# Substitutions in a nanobody against a DUF427 protein

The target was a DUF427 domain-containing protein from Aureimonas.

Target sequence: MTMSQSEQSVRVERAVGSVVVKHHDAVIAASKAALVVHGEREAPIYYLPRQDVYFEQMTAAELPGRGAPDDRSWFSVTASGGGLDHAAWVLRRPEGELAAVEGYVGFDPDKLSVMAD

Starting nanobody (both chains numbered sequentially): QVQLQESGGGLVQAGDSLRLSCAASGRTSIIGVMGWFRQAPGKEREFVAGILVSSGSTHYADFVKGRFTISRDNVKNTVYLQMNSLKPEDTAVYYCAADPVDWISDRPSGYNYWGQGTQVTVSS

The two are predicted to dock like this:
Amino acid sequence: MTMSQSEQSVRVERAVGSVVVKHHDAVIAASKAALVVHGEREAPIYYLPRQDVYFEQMTAAELPGRGAPDDRSWFSVTASGGGLDHAAWVLRRPEGELAAVEGYVGFDPDKLSVMAD
Amino acid sequence: QVQLQESGGGLVQAGDSLRLSCAASGRTSIIGVMGWFRQAPGKEREFVAGILVSSGSTHYADFVKGRFTISRDNVKNTVYLQMNSLKPEDTAVYYCAADPVDWISDRPSGYNYWGQGTQVTVSS
Repeated sequence: MTMSQSEQSVRVERAVGSVVVKHHDAVIAASKAALVVHGEREAPIYYLPRQDVYFEQMTAAELPGRGAPDDRSWFSVTASGGGLDHAAWVLRRPEGELAAVEGYVGFDPDKLSVMAD
Repeated sequence: QVQLQESGGGLVQAGDSLRLSCAASGRTSIIGVMGWFRQAPGKEREFVAGILVSSGSTHYADFVKGRFTISRDNVKNTVYLQMNSLKPEDTAVYYCAADPVDWISDRPSGYNYWGQGTQVTVSS
């Protein structure tokens, strides 16, 4: 259920405990230093430090369409049967509240299993 | 996952040239960008030059214009920095950097993999 609108639009906090990102049985990323972003989408978005991400489980992807914003670099997940187009991203020059996730990888919770303690 | 090894640093006179090399090993197929940063004592690490693996497109910091050239040998997974017309202000430790993202960031936070650095000292 969505409240009316986020009063602060975007808020970044430290995730409590460990966060694991999976596709089926494949671990895509796991970190004790994740950040969680509220207000970017209805669901919280987890961002994990690059060093905690298994990039061999993903491949760089082009922007998802002509005219798509170029504010981020995309990855498609290839592990465990593959086929998850544009499931992860890195913000290129995040500003405002999102500056805190510069250098982190964000994961789409509709496409990947994001398990947080 | 990726290891980077710089070489080619040293002590030279102002006006001299040097060529730095950075060899990548390990899971090099995931690399989308490689670049060079430098750090003088007491200063922050600053961007020098970057190159995209797929396209070969390059970008340089403003202070470099015309003096340094970045290039890459795809077969050897090695990136080079040709530094000409060196000045004492170029004295620094030069670091090779790489990242899976296909985009040249001018900030250290944009790169996951780093070499140990190679010292370049330019005397007047």

All structures and binding effects here were computed from models of the interface, not measured.

## Step 1: D99E/P100L

D99E/P100L, in CDR3, made the modelled interaction much weaker. D99 had formed a salt bridge with target R50, while P100 lay against target F55 and F75. The variant could not be placed reliably. Glutamate keeps the charge but reaches farther, and leucine lacks proline's rigidity, so either may have disturbed the fit.

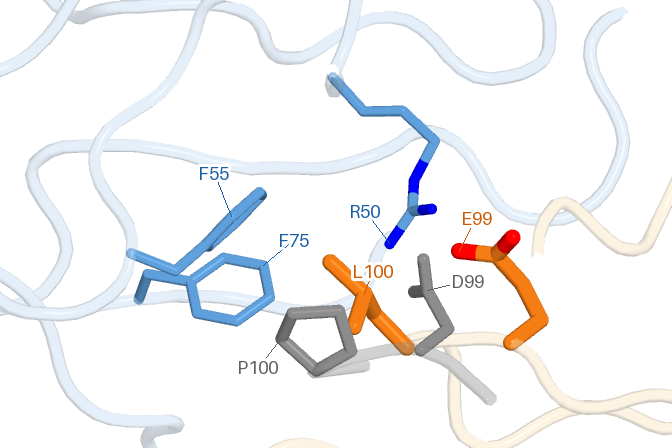
D99E/P100L beside target R50, F55 and F75, with old side chains gray, new ones orange and target residues blue. Throughout, dashed lines are the polar contacts of just the one model drawn; only those that persist from model to model count as bonds in the text.

## Step 2: D106E/S109E/G110R

This CDR3 trio also greatly weakened the modelled interaction, leaving no dependable pose. D106 had paired with target R93, S109 had hydrogen-bonded to target E102, and the G110 backbone had bonded to target R50. Arginine might crowd or repel R50, but no substitution was isolated.

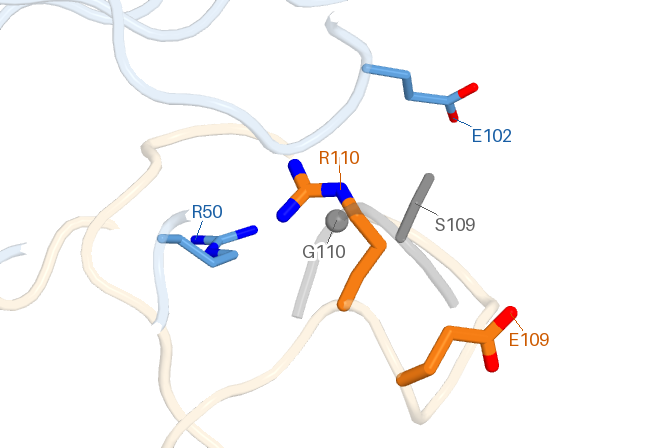
S109E and G110R with target R50 and E102.

## Step 3: W103L/D106P

With W103L/D106P, the modelled interaction was weaker and the pose uncertain. W103 in CDR3 had rested against target R92 and R93. Aromatic rings suit arginine's flat, charged end; leucine offers no ring, and proline cannot replace the D106 salt bridge.

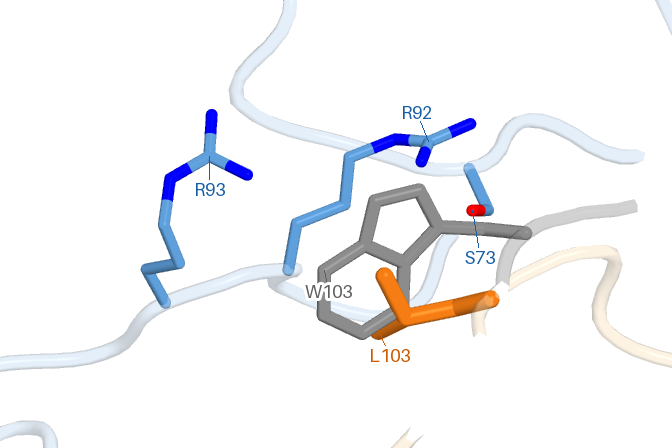
W103L near target S73, R92 and R93.

## Step 4: W103Q/S109E

The modelled interaction became far weaker with W103Q/S109E, and no trustworthy pose emerged. The pair removed both the ring beside the target's arginines and the hydroxyl bonded to target E102.

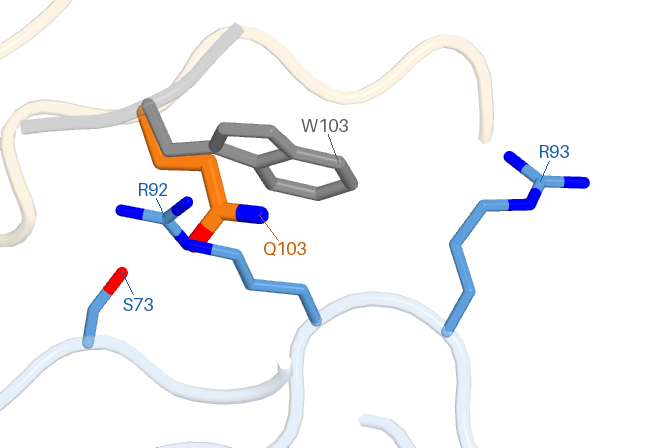
W103Q laid onto the earlier pose, with target S73, R92 and R93.

## Step 5: N112T

N112T strengthened the modelled interaction and was carried forward. This CDR3 position had touched target R50 as asparagine, but met target F55 as threonine. Threonine's methyl group plausibly suited that aromatic surface better than an amide.

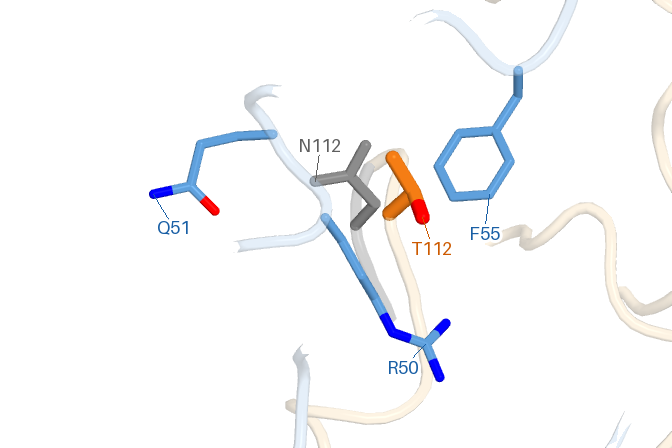
N112T among target R50, Q51 and F55.

## Step 6: W103G/R107K/S109E

Against the best design so far, W103G/R107K/S109E gave a much weaker modelled interaction and no credible placement. R107 and S109 had both engaged target E102, through a salt bridge and a hydrogen bond. Both side chains changed, and glycine removed the ring at 103.

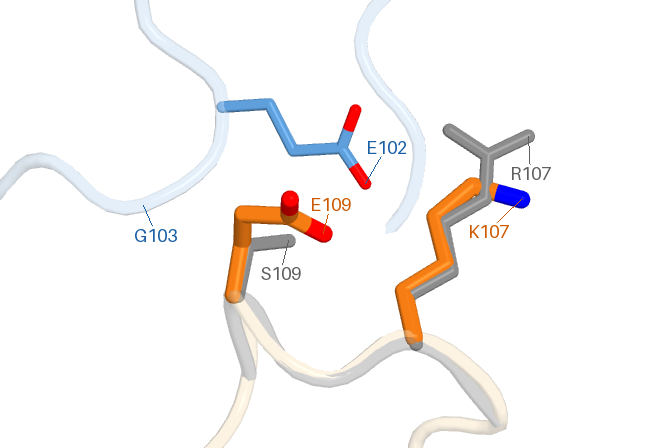
R107K and S109E laid onto the earlier pose, with target E102 and G103.

## Step 7: G110E/Y113R

G110E/Y113R sharply weakened the modelled interaction and left the pose unresolved. The G110 backbone had bonded to target R50, whereas Y113, at the end of CDR3, only grazed target F55. Glycine may have permitted a loop shape that larger residues resist.

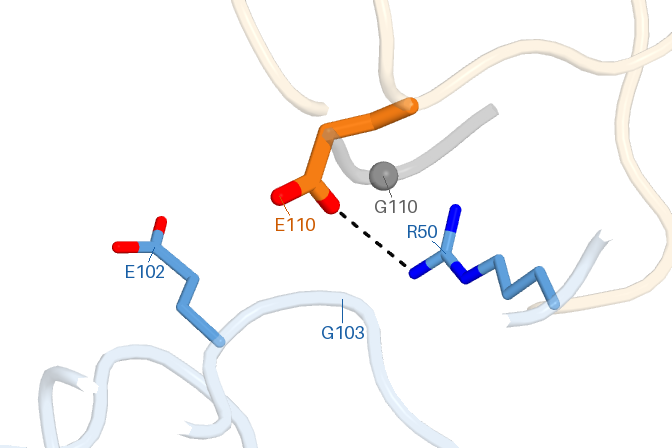
G110E near target R50, E102 and G103.

## Step 8: W103G/R107K

W103G/R107K again left the modelled interaction far weaker, without a reliable pose. S109E was therefore not needed for the loss in step 6. Removing the ring beside target R92 and R93, changing the partner of target E102, or both, was enough.

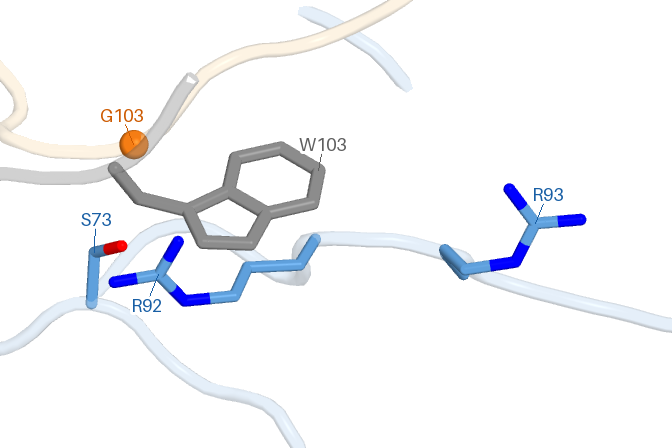
W103G with target S73, R92 and R93.

## Step 9: P100L/V101M/Y111D

These three CDR3 substitutions made the modelled interaction much weaker and the placement uncertain. P100 and V101 had covered a largely hydrophobic patch of target F55, S73, F75 and V90, while Y111 merely brushed target R50. The replacements at 100 and 101 stayed nonpolar, so shape may have mattered, although Y111D could also have been responsible.

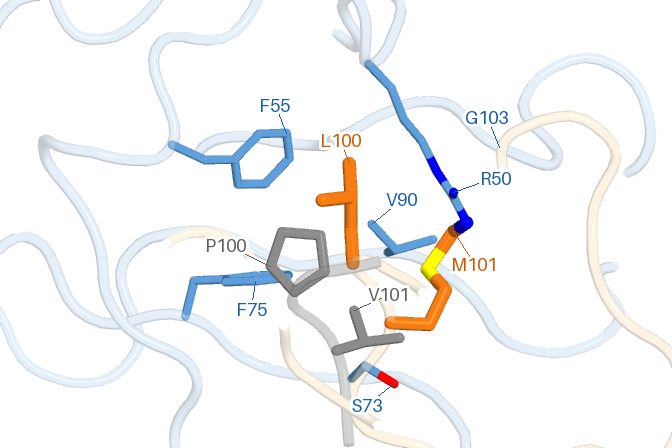
P100L and V101M with target R50, F55, S73, F75, V90 and G103.

## Step 10: W103Y/S109P

W103Y/S109P produced a stronger modelled interaction, and both were kept. Tyrosine preserved an aromatic contact with target R92, though not R93. Proline gave up serine's hydrogen bond to target E102 but stayed against it and retained a backbone bond to target R50. Lost contacts hardly explain a gain; perhaps proline steadied the loop.

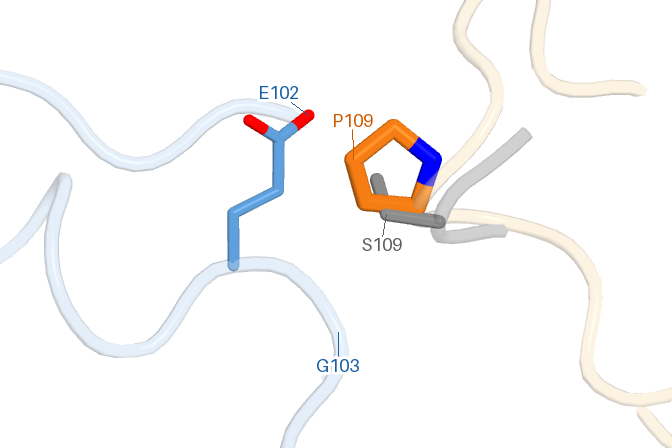
S109P beside target E102 and G103.

## Step 11: I30Y/D99W

The modelled interaction grew far weaker with I30Y/D99W, which had no dependable pose. I30 in CDR1 had only lightly touched target F55 and E56. Losing the D99 salt bridge to target R50 seemed the likelier cause, though both substitutions added bulk.

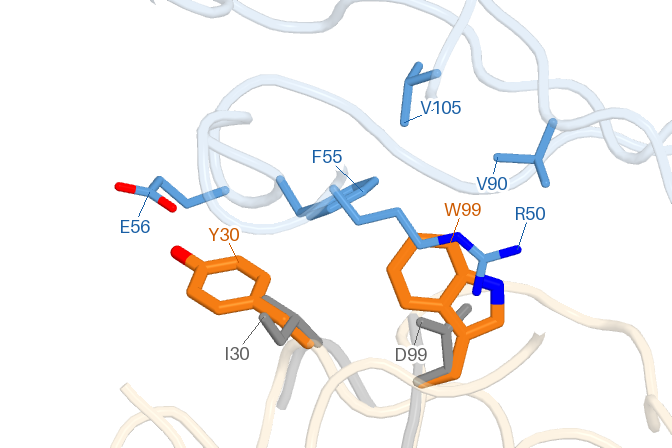
I30Y and D99W with target R50, F55, E56, V90 and V105.

## Step 12: T112R

T112R left the modelled interaction essentially unchanged and was not kept. Threonine by now lay against target R50. Arginine also reached target Q51, and D99 gained close contact with R50. Placing another positive charge near R50 may have offset those additions.

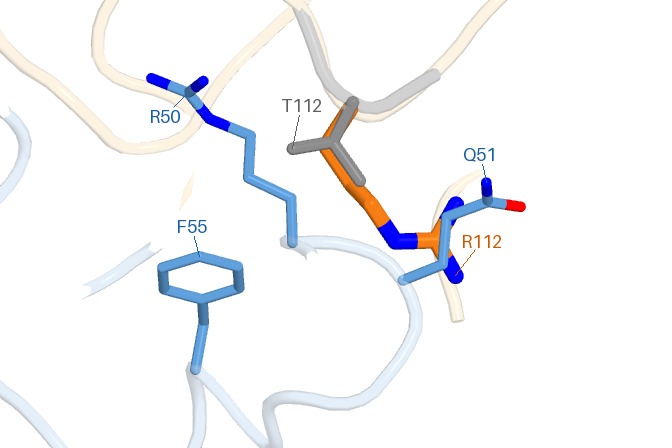
T112R among target R50, Q51 and F55.

## Step 13: V101Y/R107Y

V101Y/R107Y weakened the modelled interaction greatly, and the variant could not be placed with confidence. V101 had fitted against target S73 and F75, where tyrosine may have been too large. Tyrosine at 107 could not form a salt bridge with target E102.

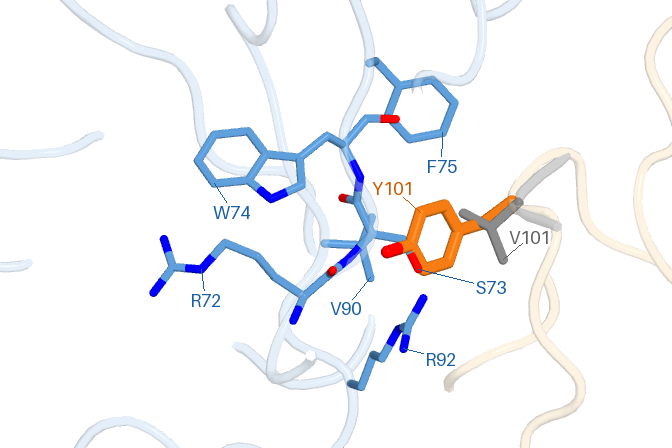
V101Y laid onto the earlier pose, with target R72, S73, W74, F75, V90 and R92.

## Step 14: G32K/T112M

With G32K/T112M the modelled interaction got stronger, and this became the best design so far. Position 32 in CDR1 made no consistent target contact before or after. M112 lay along target R50 and Q51, offering arginine's reach without its charge, a plausible but unisolated benefit.

Elsewhere, D99 nestled against target R50, and V101 shifted from target S73 toward F55. R27 lost its packing with target E56, and G110 its backbone bond to R50.

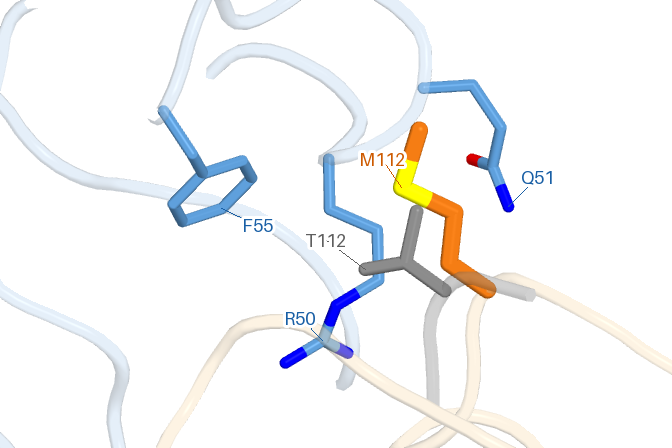
T112M with target R50, Q51 and F55.

## Step 15: M112L

M112L made little difference to the modelled interaction, so methionine stayed. Leucine touched the same target residues, R50 and Q51, suggesting that either nonpolar side chain could serve.

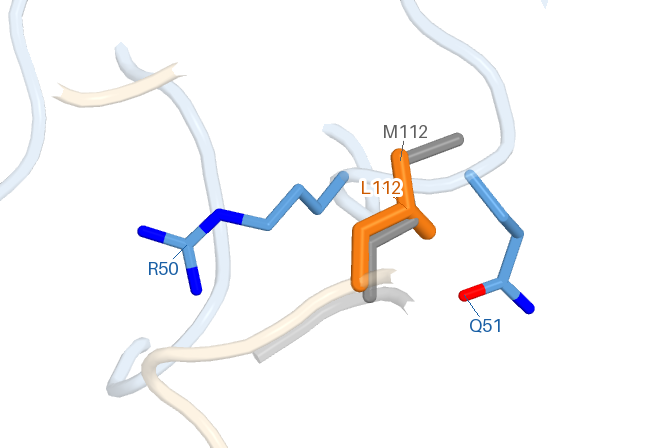
M112L beside target R50 and Q51.

## Step 16: D99Q/Y103A

A much weaker modelled interaction followed D99Q/Y103A, with no reliable pose. Glutamine removed the charge paired with target R50, and alanine removed the ring against target R92. Either loss might have sufficed.

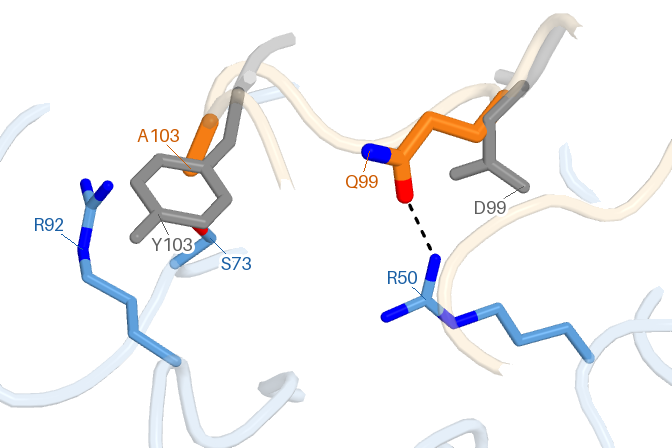
D99Q and Y103A with target R50, S73 and R92.

## Step 17: G110A/Y111F

G110A/Y111F weakened the modelled interaction. Both positions only skimmed target R50 before and after, while V101 exchanged contact with target F55 for V90. The contacts explained little; the added methyl or missing hydroxyl may have shifted the loop.

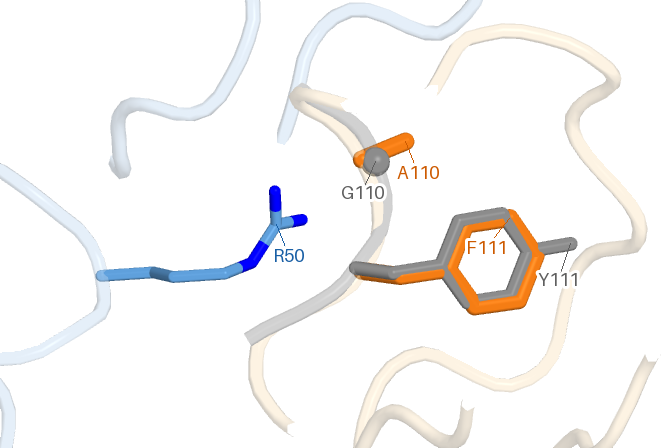
G110A and Y111F near target R50.

## Step 18: R27H/V101Q/P109E

R27H/V101Q/P109E strengthened the modelled interaction, and all three were kept. In CDR1, H27 replaced a salt bridge to target E56 with a hydrogen bond. Q101 left target F55 and F75 to lie against S73 and hydrogen-bond with it, matching an amide to a hydroxyl. E109 kept the backbone bond to target R50 and the contact with E102, despite their shared negative charge.

Packing loosened between D99 and target R50, R107 and target E102, and M112 and target Q51. The new hydrogen bond at S73 may have helped, but no substitution was tested alone. Glutamate at 109, previously seen only in much weaker variants, was tolerable in this setting.

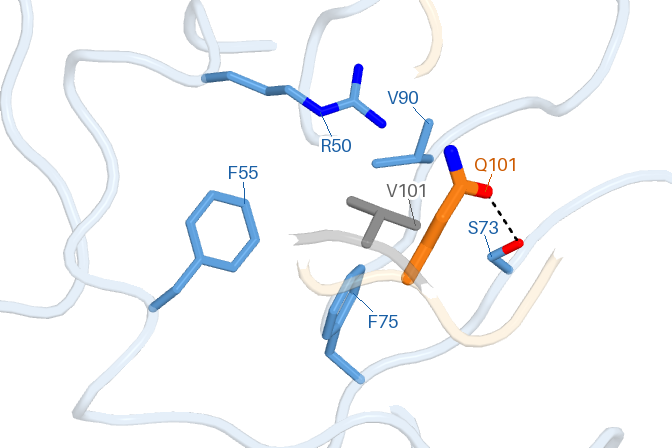
V101Q with target R50, F55, S73, F75 and V90.

## The resulting design

The best design overall carried R27H/G32K/V101Q/W103Y/S109E/N112M. Its modelled interaction was much stronger than the starting design's, and its interface was confidently predicted.

Final sequence: QVQLQESGGGLVQAGDSLRLSCAASGHTSIIKVMGWFRQAPGKEREFVAGILVSSGSTHYADFVKGRFTISRDNVKNTVYLQMNSLKPEDTAVYYCAADPQDYISDRPEGYMYWGQGTQVTVSS

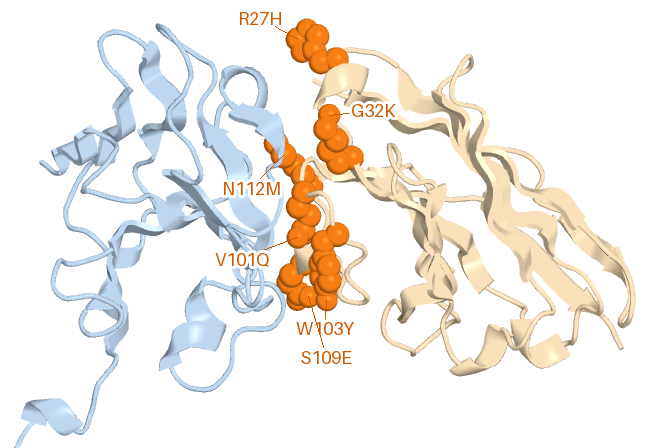
The final complex, with the target pale blue, the binder pale orange and side chains differing from the start as orange spheres.

## What this target wants from a binder

The predictions favored an interface carried mainly by CDR3, with three salt bridges: binder D99 to target R50, D106 to target R93, and R107 to target E102. They also favored proline at 100 against target F55 and F75, an aromatic ring at 103 against target R92, and methionine or leucine at 112 beside target R50.

Other positions allowed more variety. Binder 101 accepted valine on the hydrophobic patch or glutamine bonded to target S73. Position 109 accepted serine, proline or glutamate, each able to bond through its backbone to target R50. In CDR1, arginine or histidine at 27 met target E56, with I30 against target F55 and E56.

The predictions argued against altering the salt-bridging residues, even conservatively, removing the ring at 103, putting tyrosine at 101, or replacing P100 or G110. Those warnings all came from combined substitutions, so the cost of each alone remained uncertain.